A methionine in a helix of the target, an H-NS histone family protein from Rhizobium, sat in the middle of the binding site, surrounded by hydrophobic side chains, with charged residues toward either end. A 94-residue minibinder was varied against this surface. All structures and effects on binding described here were computed, and none was measured in an experiment.

Target sequence: MAVLEDKKKVEVTDIEKLRPELMNLSVNEIDRKIAELLMAKEKIAAVEAEKQREKDLLLAQSAFDKMMDAIQELNGLSRLPDRIRNVLVDEHGSFQPGRYLKKPRS

Starting binder: GDDDDDDDDDDRKLRRFIEIFERAFKILIEILLDFVENADDDDDDDIEIVKRIIERLIDLAREMRKKFAHLPGFDPDLIDRYIRKLKQARALLD

Modelled complex:
């Protein structure tokens, strides 16, 4: 497999771009820094996952509201066939979407 | 379960929403297709409302397809089928 480290002339100098303070550390000090960076990576990934989950829940709540709006508009049609209304309403004629469309908890 | 409203597992909430969303969308599409196939010229006000509902559901399905593609259990092929059916219903109202 060909490794393309090219971008102009940078690939030859990649080692030269290391921060000088790192080259003065012992192997044990480097290992400790790697472990710290791995711990930081795991914490940052967890924070990002939590932020994504929060976004997903907000989207789900918004999508649920939009679906409920559409169902309410359909139930308001002046010529809604009875077979359709029987799907949307209970035996008392009341609209009961929660039977199938439980809103996610906030 | 009896106490699923006490569950603080947000991943479980999202999986339940996806199931409800797909089920509700299937029902809505079946209703919209039935209405559209049986609509006549006397239904002009209802037809305009249904056109708006169809456009909003297409937009909603596209947003959900884009934003939930990363979630386990989300089926983008099913959503694409729903979008195609909504476009069929829209075409029948033209």
């Amino acid at each position: 497999m060909a490794v393309l480290e090219d971008k102009k002339k940078v690939e030859v100098t990649d080692i030269e771009k290391l921060r000088p303070e790192l080259m003065n550390l012992s192997v044990n000090e480097i290992d400790r820094k790697i472990a710290e960076l791995l711990m930081a990576k795991e914490k940052i990934a967890a924070v990002e996952a939590e932020k994504q989950r929060e976004k997903d829940l907000l989207l789900a709540q918004s999508a649920f509201d939009k679906m409920m709006d559409a169902i309410q508009e359909l139930n308001g049609l002046s010529r809604l066939p009875d077979r359709i209304r029987n799907v949307l309403v209970d035996e008392h004629g009341s609209f009961q979407p929660g039977r199938y469309l439980k809103k996610p908890r906030s | 379960g009896d106490d699923d409203d006490d569950d603080d597992d947000d991943d479980r909430k999202l999986r339940r929403f996806i199931e409800i969303f797909e089920r509700a969308f299937k029902i809505l599409i079946e209703i919209l297709l039935d209405f559209v196939e049986n609509a006549d010229d006397d239904d002009d006000d209802d037809i305009e409302i249904v056109k708006r509902i169809i456009e909003r559901l297409i937009d909603l399905a596209r947003e959900m397809r884009k934003k939930f593609a990363h979630l386990p259990g989300f089926d983008p092929d099913l959503i694409d089928r729903y979008i195609r059916k909504l476009k069929q219903a829209r075409a029948l109202l033209d």

The binder's first helix laid Phe21 and Phe25 against that methionine, the target's Met67, while Phe17, Leu28 and Ile31 of the binder covered the hydrophobic surface on either side. Its second helix ran alongside, reaching from the target's Leu77 to Leu59, and the acidic loop between the two helices paired with the target's Arg79. This design served as the initial running best.

Trial 1 made F21W+I31N+D42L, and predicted affinity was lower than that of the running best. The binder's Trp21 spread from the target's Met67 onto Ala63 and Phe64, but Asn31 gave up packing against target Leu74 and Leu88 for a hydrogen bond to Arg83. In the binder's loop, Leu42 found no lasting partner, and the whole pose shifted. Placing a polar amide in a hydrophobic patch was a plausible cost, though it was not isolated.

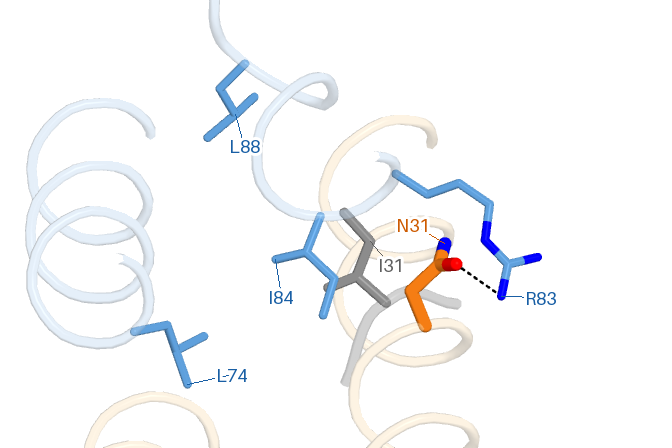
I31N beside target Leu74, Arg83, Ile84 and Leu88, with the old side chain gray, the new one orange and target residues blue. These views use one predicted model apiece and draw its polar contacts as dashes; the text goes by what most predictions agree on, which may be fewer bonds.

In trial 2, D10Y+K13M+F21L was expected to leave the binder about as able to bind. Binder Tyr10 lost the salt bridge to target Arg53 but still lay against it, and Met13 touched target Leu57 instead of Arg105. Binder Leu21 covered the target's Ala63, Phe64 and Met67, suggesting that an aromatic ring was dispensable there. These replacements were not kept.

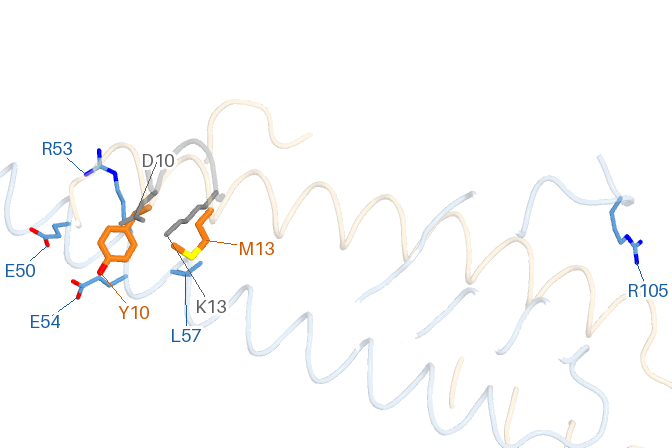
D10Y+K13M near target Arg53, Glu54, Leu57 and Arg105.

Trial 3 tried D5Q+F21Y+L32F, which was predicted to hinder binding severely. No reliable bound arrangement emerged, so there were no new contacts to interpret. Binder Phe21 had rested on target Met67, Leu32 had grazed target Leu74, and Asp5 had lacked a steady partner. A buried hydroxyl or added bulk may have disturbed the fit.

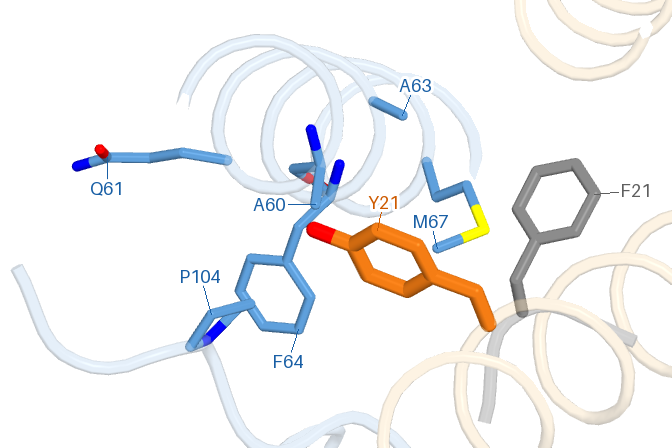
F21Y laid onto the earlier design's pose, near target Ala60, Ala63, Phe64 and Met67.

For I27Y+I53R, in trial 4, the model indicated a much weaker interface and could not place the binder with confidence. Binder Ile27 had only brushed target Val87, whereas Ile53, on the second helix, had packed against target Glu73 and Leu74. Arginine might seem a natural partner for that glutamate, but its charge would also have approached the leucine. Either replacement could have been responsible.

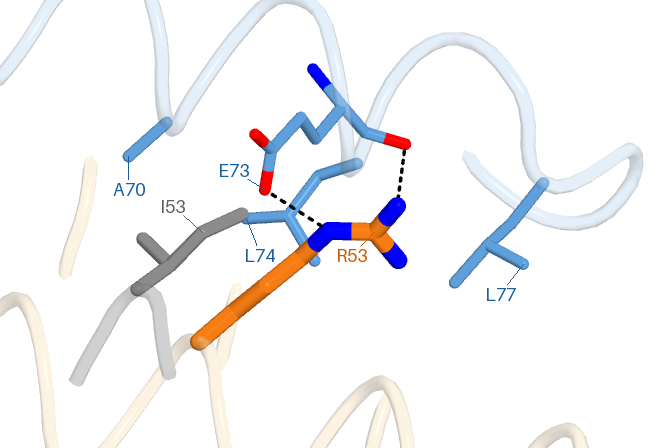
I53R with target Ala70, Glu73, Leu74 and Leu77.

Trial 5 made D43E+D46P, and computed affinity fell far below the running best, with no dependable pose. Binder Asp43 had formed a salt bridge with target Arg79, while Asp46, near the start of the second helix, had hydrogen-bonded to target Ser78 and the Arg79 backbone. A proline side chain cannot make those bonds, and its rigid ring may have redirected the adjoining loop.

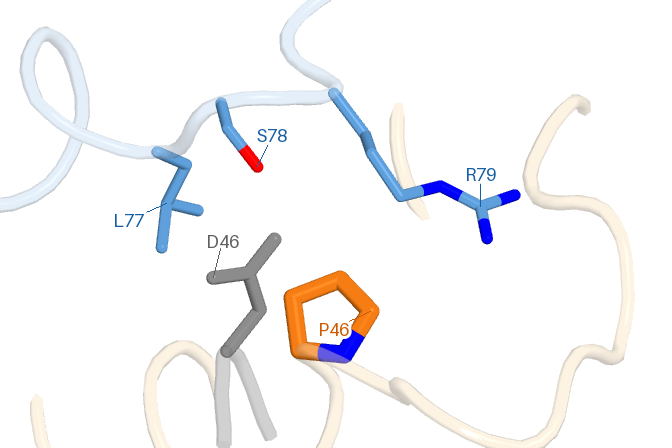
D46P beside target Leu77, Ser78 and Arg79.

The F21N+I27L+D34N variant of trial 6 was expected to bind the target better. Binder Asn21 kept contact with target Met67, added Phe64 and hydrogen-bonded to the backbone of Ala60. A polar group can suit hydrophobic surroundings when it finds such a partner. Binder Leu27 exchanged a glancing contact for packing against target Ile84 and Tyr100, while Asn34 traded a salt bridge with target Arg83 for contact with Pro81. The credit could not be divided, and all three were carried forward in the new running best.

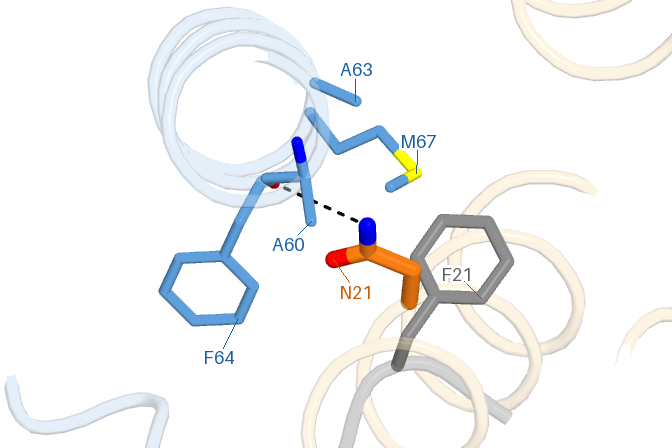
F21N among target Ala60, Ala63, Phe64 and Met67.

In trial 7, D7V+I49H was predicted to be binding-neutral. Binder Val7 lost a salt bridge to target Arg53 but also removed a negative charge from beside Glu50. On the binder's second helix, His49 preserved the contact with target Leu77 and added a hydrogen bond to Glu73. Gains and losses may have cancelled, and the running best stayed.

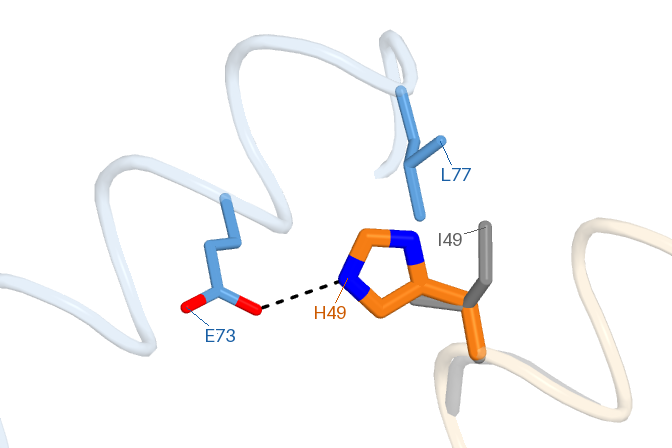
I49H beside target Glu73 and Leu77.

Trial 8 introduced K13F+I20L+R23W, which left the modelled interface about as strong. Where the binder's lysine had grazed target Leu57, Phe13 packed against it and against Leu101, Lys102 and Pro104. Binder Leu20 stayed on target Phe64, but Trp23 lost the arginine's hydrogen bonds to the target backbone at Tyr100 and Lys102. Extra hydrophobic contact perhaps only repaid that loss, and nothing was retained.

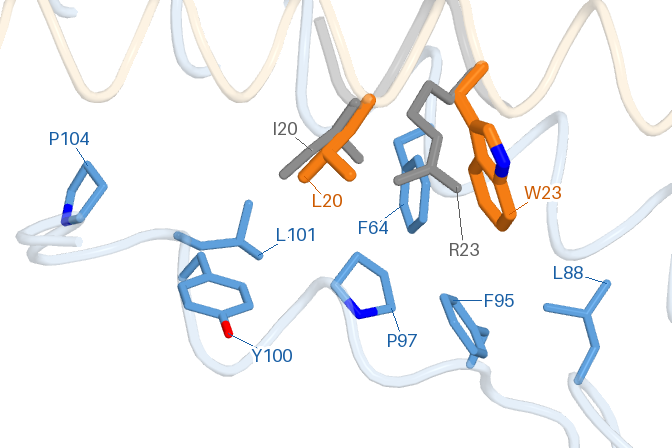
I20L+R23W near target Phe64, Leu88, Tyr100 and Leu101.

With R23E+F68V in trial 9, predicted affinity was far lower, and no trustworthy complex was obtained. Glutamate could not donate the hydrogen bonds that binder Arg23 had made to the target backbone. Valine also offered less reach than binder Phe68, which had covered target Leu59 and Ala60 from the second helix. Both losses were plausible causes.

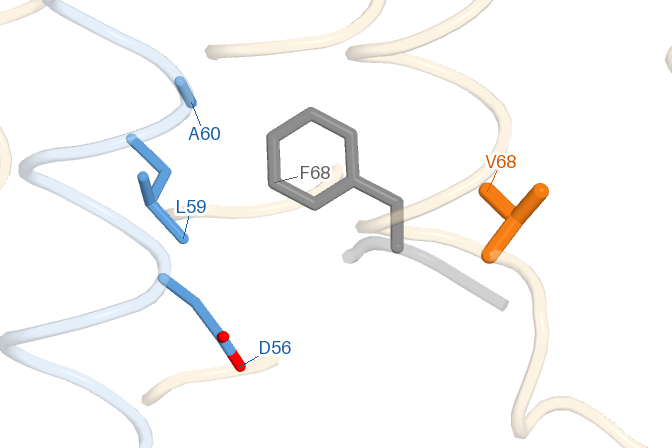
F68V laid onto the earlier design's pose, beside target Asp56, Leu59 and Ala60.

Trial 10 tested A24H+D46Q, expected to leave the binder much less able to bind. The binder's small Ala24 had fitted against target Phe64, Met67 and Leu101, and histidine lost the leucine contact. Binder Gln46 lay against target Leu77 in place of a salt bridge with Arg79. A bulky polar ring in a close hydrophobic fit was one possible explanation.

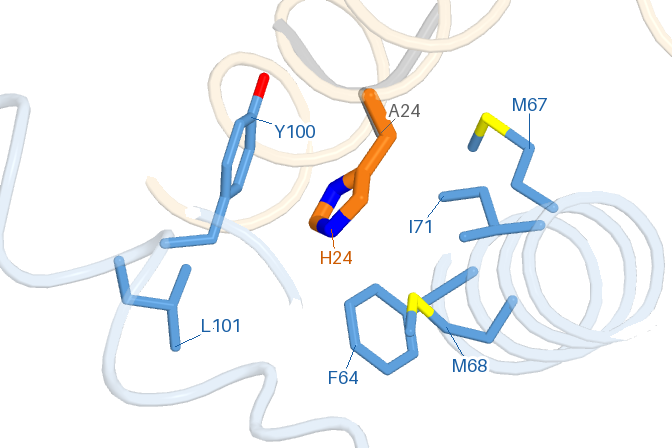
A24H among target Phe64, Met67, Met68 and Leu101.

In trial 11, A24I+F25M+L57Y was computed to hinder binding. Binder Ile24 additionally reached target Met68, and the binder's Met25 and Tyr57 both lay against target Met67, yet binder Leu28 lost contact with target Ile71. The larger side chains may have propped the helices apart, gaining contact locally at a neighbour's expense.

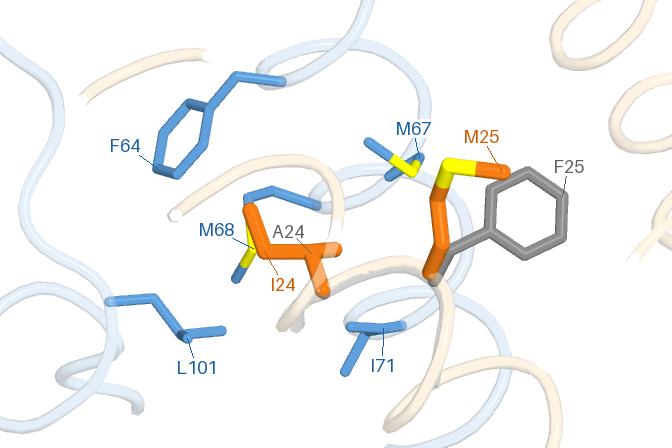
A24I+F25M near target Phe64, Met67, Met68 and Ile71.

For trial 12, D10L+D11E+L92Q, the model left the strength of the interface essentially intact. Binder Leu10 stayed on target Arg53 and removed a like charge near Glu50, but Glu11 lost the salt bridge to that arginine. The pairing of binder Asp43 with target Arg79 also disappeared, while Gln92, on the binder's third helix, remained out of contact. These peripheral charges seemed to matter little on balance, and the variant was set aside.

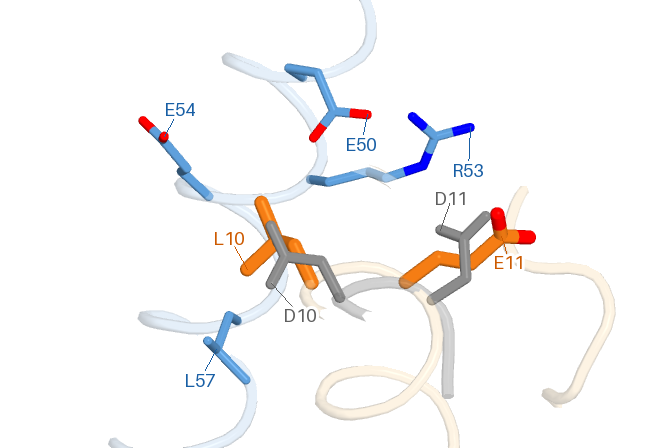
D10L+D11E beside target Glu50, Arg53, Glu54 and Leu57.

Trial 13 made D46A+E63D, and predicted affinity rose above the running best. Binder Ala46 gave up the salt bridge to target Arg79 and only skimmed it and Leu77, while Asp63 withdrew from faint contacts with target Leu59 and Lys66. Elsewhere, binder Arg23 gained a hydrogen bond to the backbone of target Lys103, and binder Leu27 reached target Leu101. The local contacts did not explain the gain, although alanine's preference for helices may have contributed. Both replacements joined the running best.

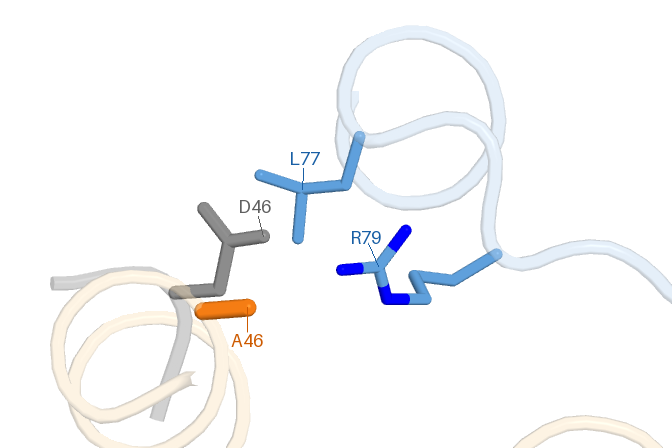
D46A with target Leu77 and Arg79.

The F25L+I53Q variant of trial 14 was expected to bind about equally well. Binder Leu25 still covered target Met67. Binder Gln53 exchanged packing against target Glu73 and Leu74 for contact with Ala70 and a hydrogen bond to Glu73, which lost its salt bridge to binder Arg56. One polar interaction apparently stood in for another, and neither replacement was adopted.

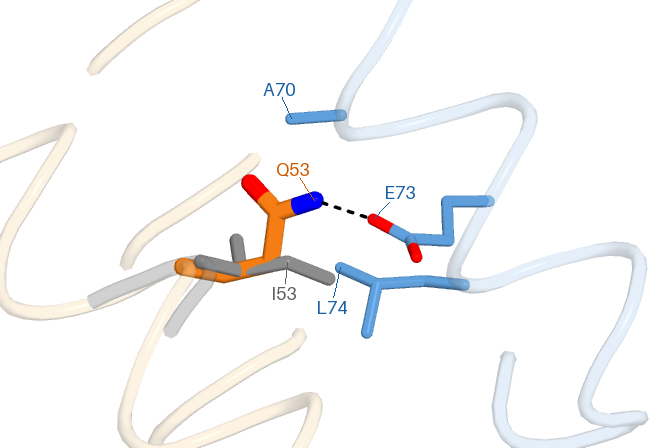
I53Q beside target Ala70, Glu73 and Leu74.

In trial 15, D11E+E30F+K67Y was predicted to impair binding. Binder Phe30 lay against target Arg83 and Ile84 but could not reproduce the glutamate's salt bridge to Arg83. Binder Tyr67 kept the contact with target Leu59, and Glu11 again lost the bridge to target Arg53. Because D11E had appeared in a neutral variant, the lost charge at binder position 30 was the likelier cause.

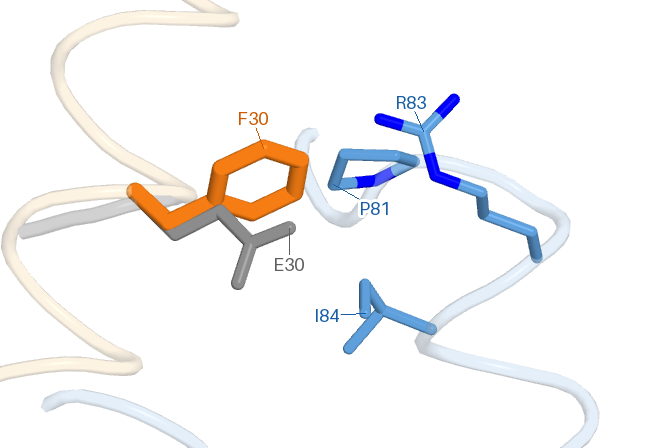
E30F near target Pro81, Arg83 and Ile84.

Trial 16 brought A24L+D43E, which weakened the modelled interface. Binder Glu43 preserved the salt bridge with target Arg79. Binder Leu24 extended to target Met68, Ile71 and Leu101, but the binder's Ile20 and Leu27 lost their respective contacts with target Lys102 and Leu101. As with isoleucine at this position, extra bulk appeared to displace neighbouring contacts.

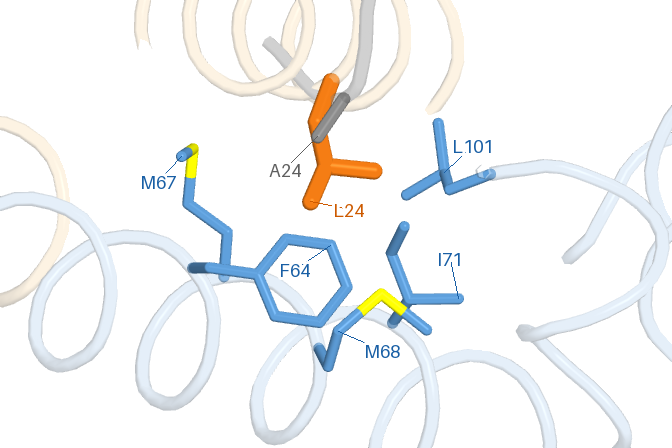
A24L among target Phe64, Met67, Met68, Ile71 and Leu101.

For N21E+I31V in trial 17, computed affinity was lower than that of the running best. Binder Asn21 had been hydrogen-bonding to the target backbone at Ala60 and Phe64. Glutamate occupied the same site without those bonds, probably leaving a charge poorly compensated. Binder Val31 kept the isoleucine's partners, target Leu74, Leu80, Pro81 and Ile84, although its shorter side chain may have fitted less snugly.

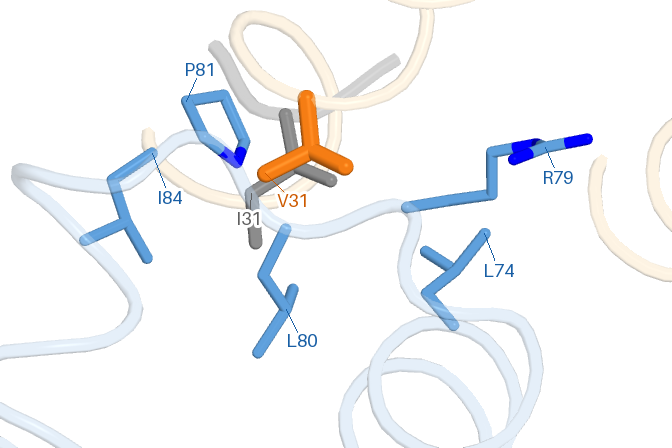
I31V with target Leu74, Leu80, Pro81 and Ile84.

Trial 18 made A24M+L27I, expected to leave the binder less able to bind. Binder Met24 reached target Met68, Ile71 and Leu101, while Ile27 kept target Ile84 but exchanged Leu88 and Leu101 for Tyr100. Binder Arg23 also lost its hydrogen bond to the backbone of target Leu101. Even a flexible side chain may have crowded this site, though the changed branching at binder position 27 could have shared the blame.

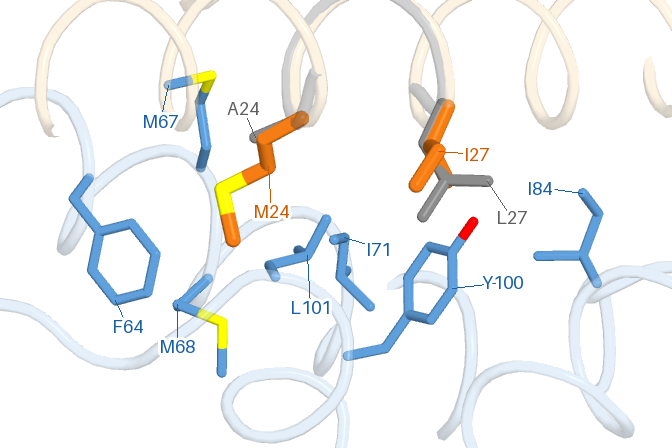
A24M+L27I near target Met67, Ile71, Ile84, Tyr100 and Leu101.

In trial 19, A24Y+I53K+M64I was predicted to hinder binding greatly, and the binder's placement became uncertain. Binder Ala24 had faced target Phe64 and Met67, Ile53 had met target Glu73 and Leu74, and Met64 had covered target Ala63. Bulk at binder position 24 and positive charge at 53 both echoed earlier losses, but their effects could not be separated.

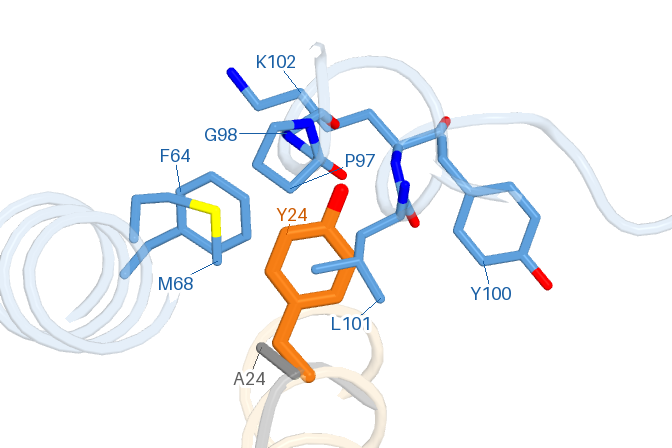
A24Y laid onto the earlier design's pose, near target Phe64, Met68, Tyr100 and Leu101.

The best design overall came from trial 13 and carried F21N+I27L+D34N+D46A+E63D. It was predicted to bind far better than the starting design, with a confidently modelled interface.

Final binder: GDDDDDDDDDDRKLRRFIEINERAFKLLIEILLNFVENADDDDDDAIEIVKRIIERLIDLARDMRKKFAHLPGFDPDLIDRYIRKLKQARALLD

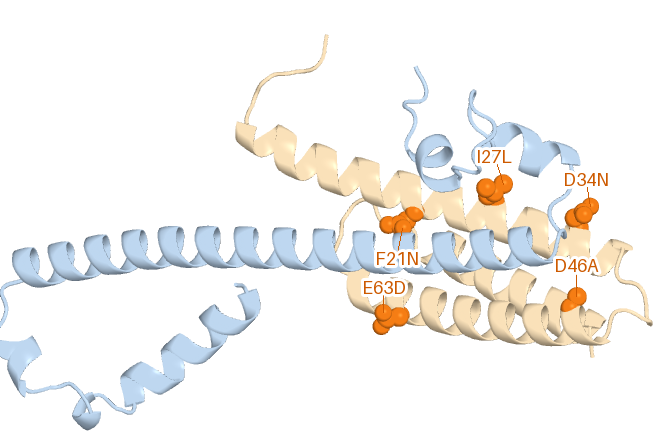
The whole final complex, with the target pale blue, the binder pale orange and the side chains that differ from the start as orange spheres.

Taken together, the predictions favored a hydrophobic face on the binder's first helix, with Phe17, Ile20, Phe25 and Leu28 along the target's Phe64, Met67 and Ile71, and aliphatic Leu27 and Ile31 around the target's Ile84. From the second helix, binder Ile49, Ile53, Leu60, Met64 and Phe68 covered the stretch from target Leu77 to Leu59. Polar groups were favored where they had specific partners: binder Asn21 and Arg23 bonded to the target backbone, and binder Glu30 paired with target Arg83. Alanine served at binder position 46, and the positions facing target Arg53 appeared tolerant of change.

The most consistent predicted preference was for alanine at binder position 24, since every variant with a larger residue there fared worse, although each carried other replacements too. With the same caution, the predictions argued against glutamate, tyrosine or tryptophan at binder position 21, an acid at 23, loss of the acid at 30, a polar or shorter residue at 31, proline at 46, a positive charge at 53 and a small side chain at 68.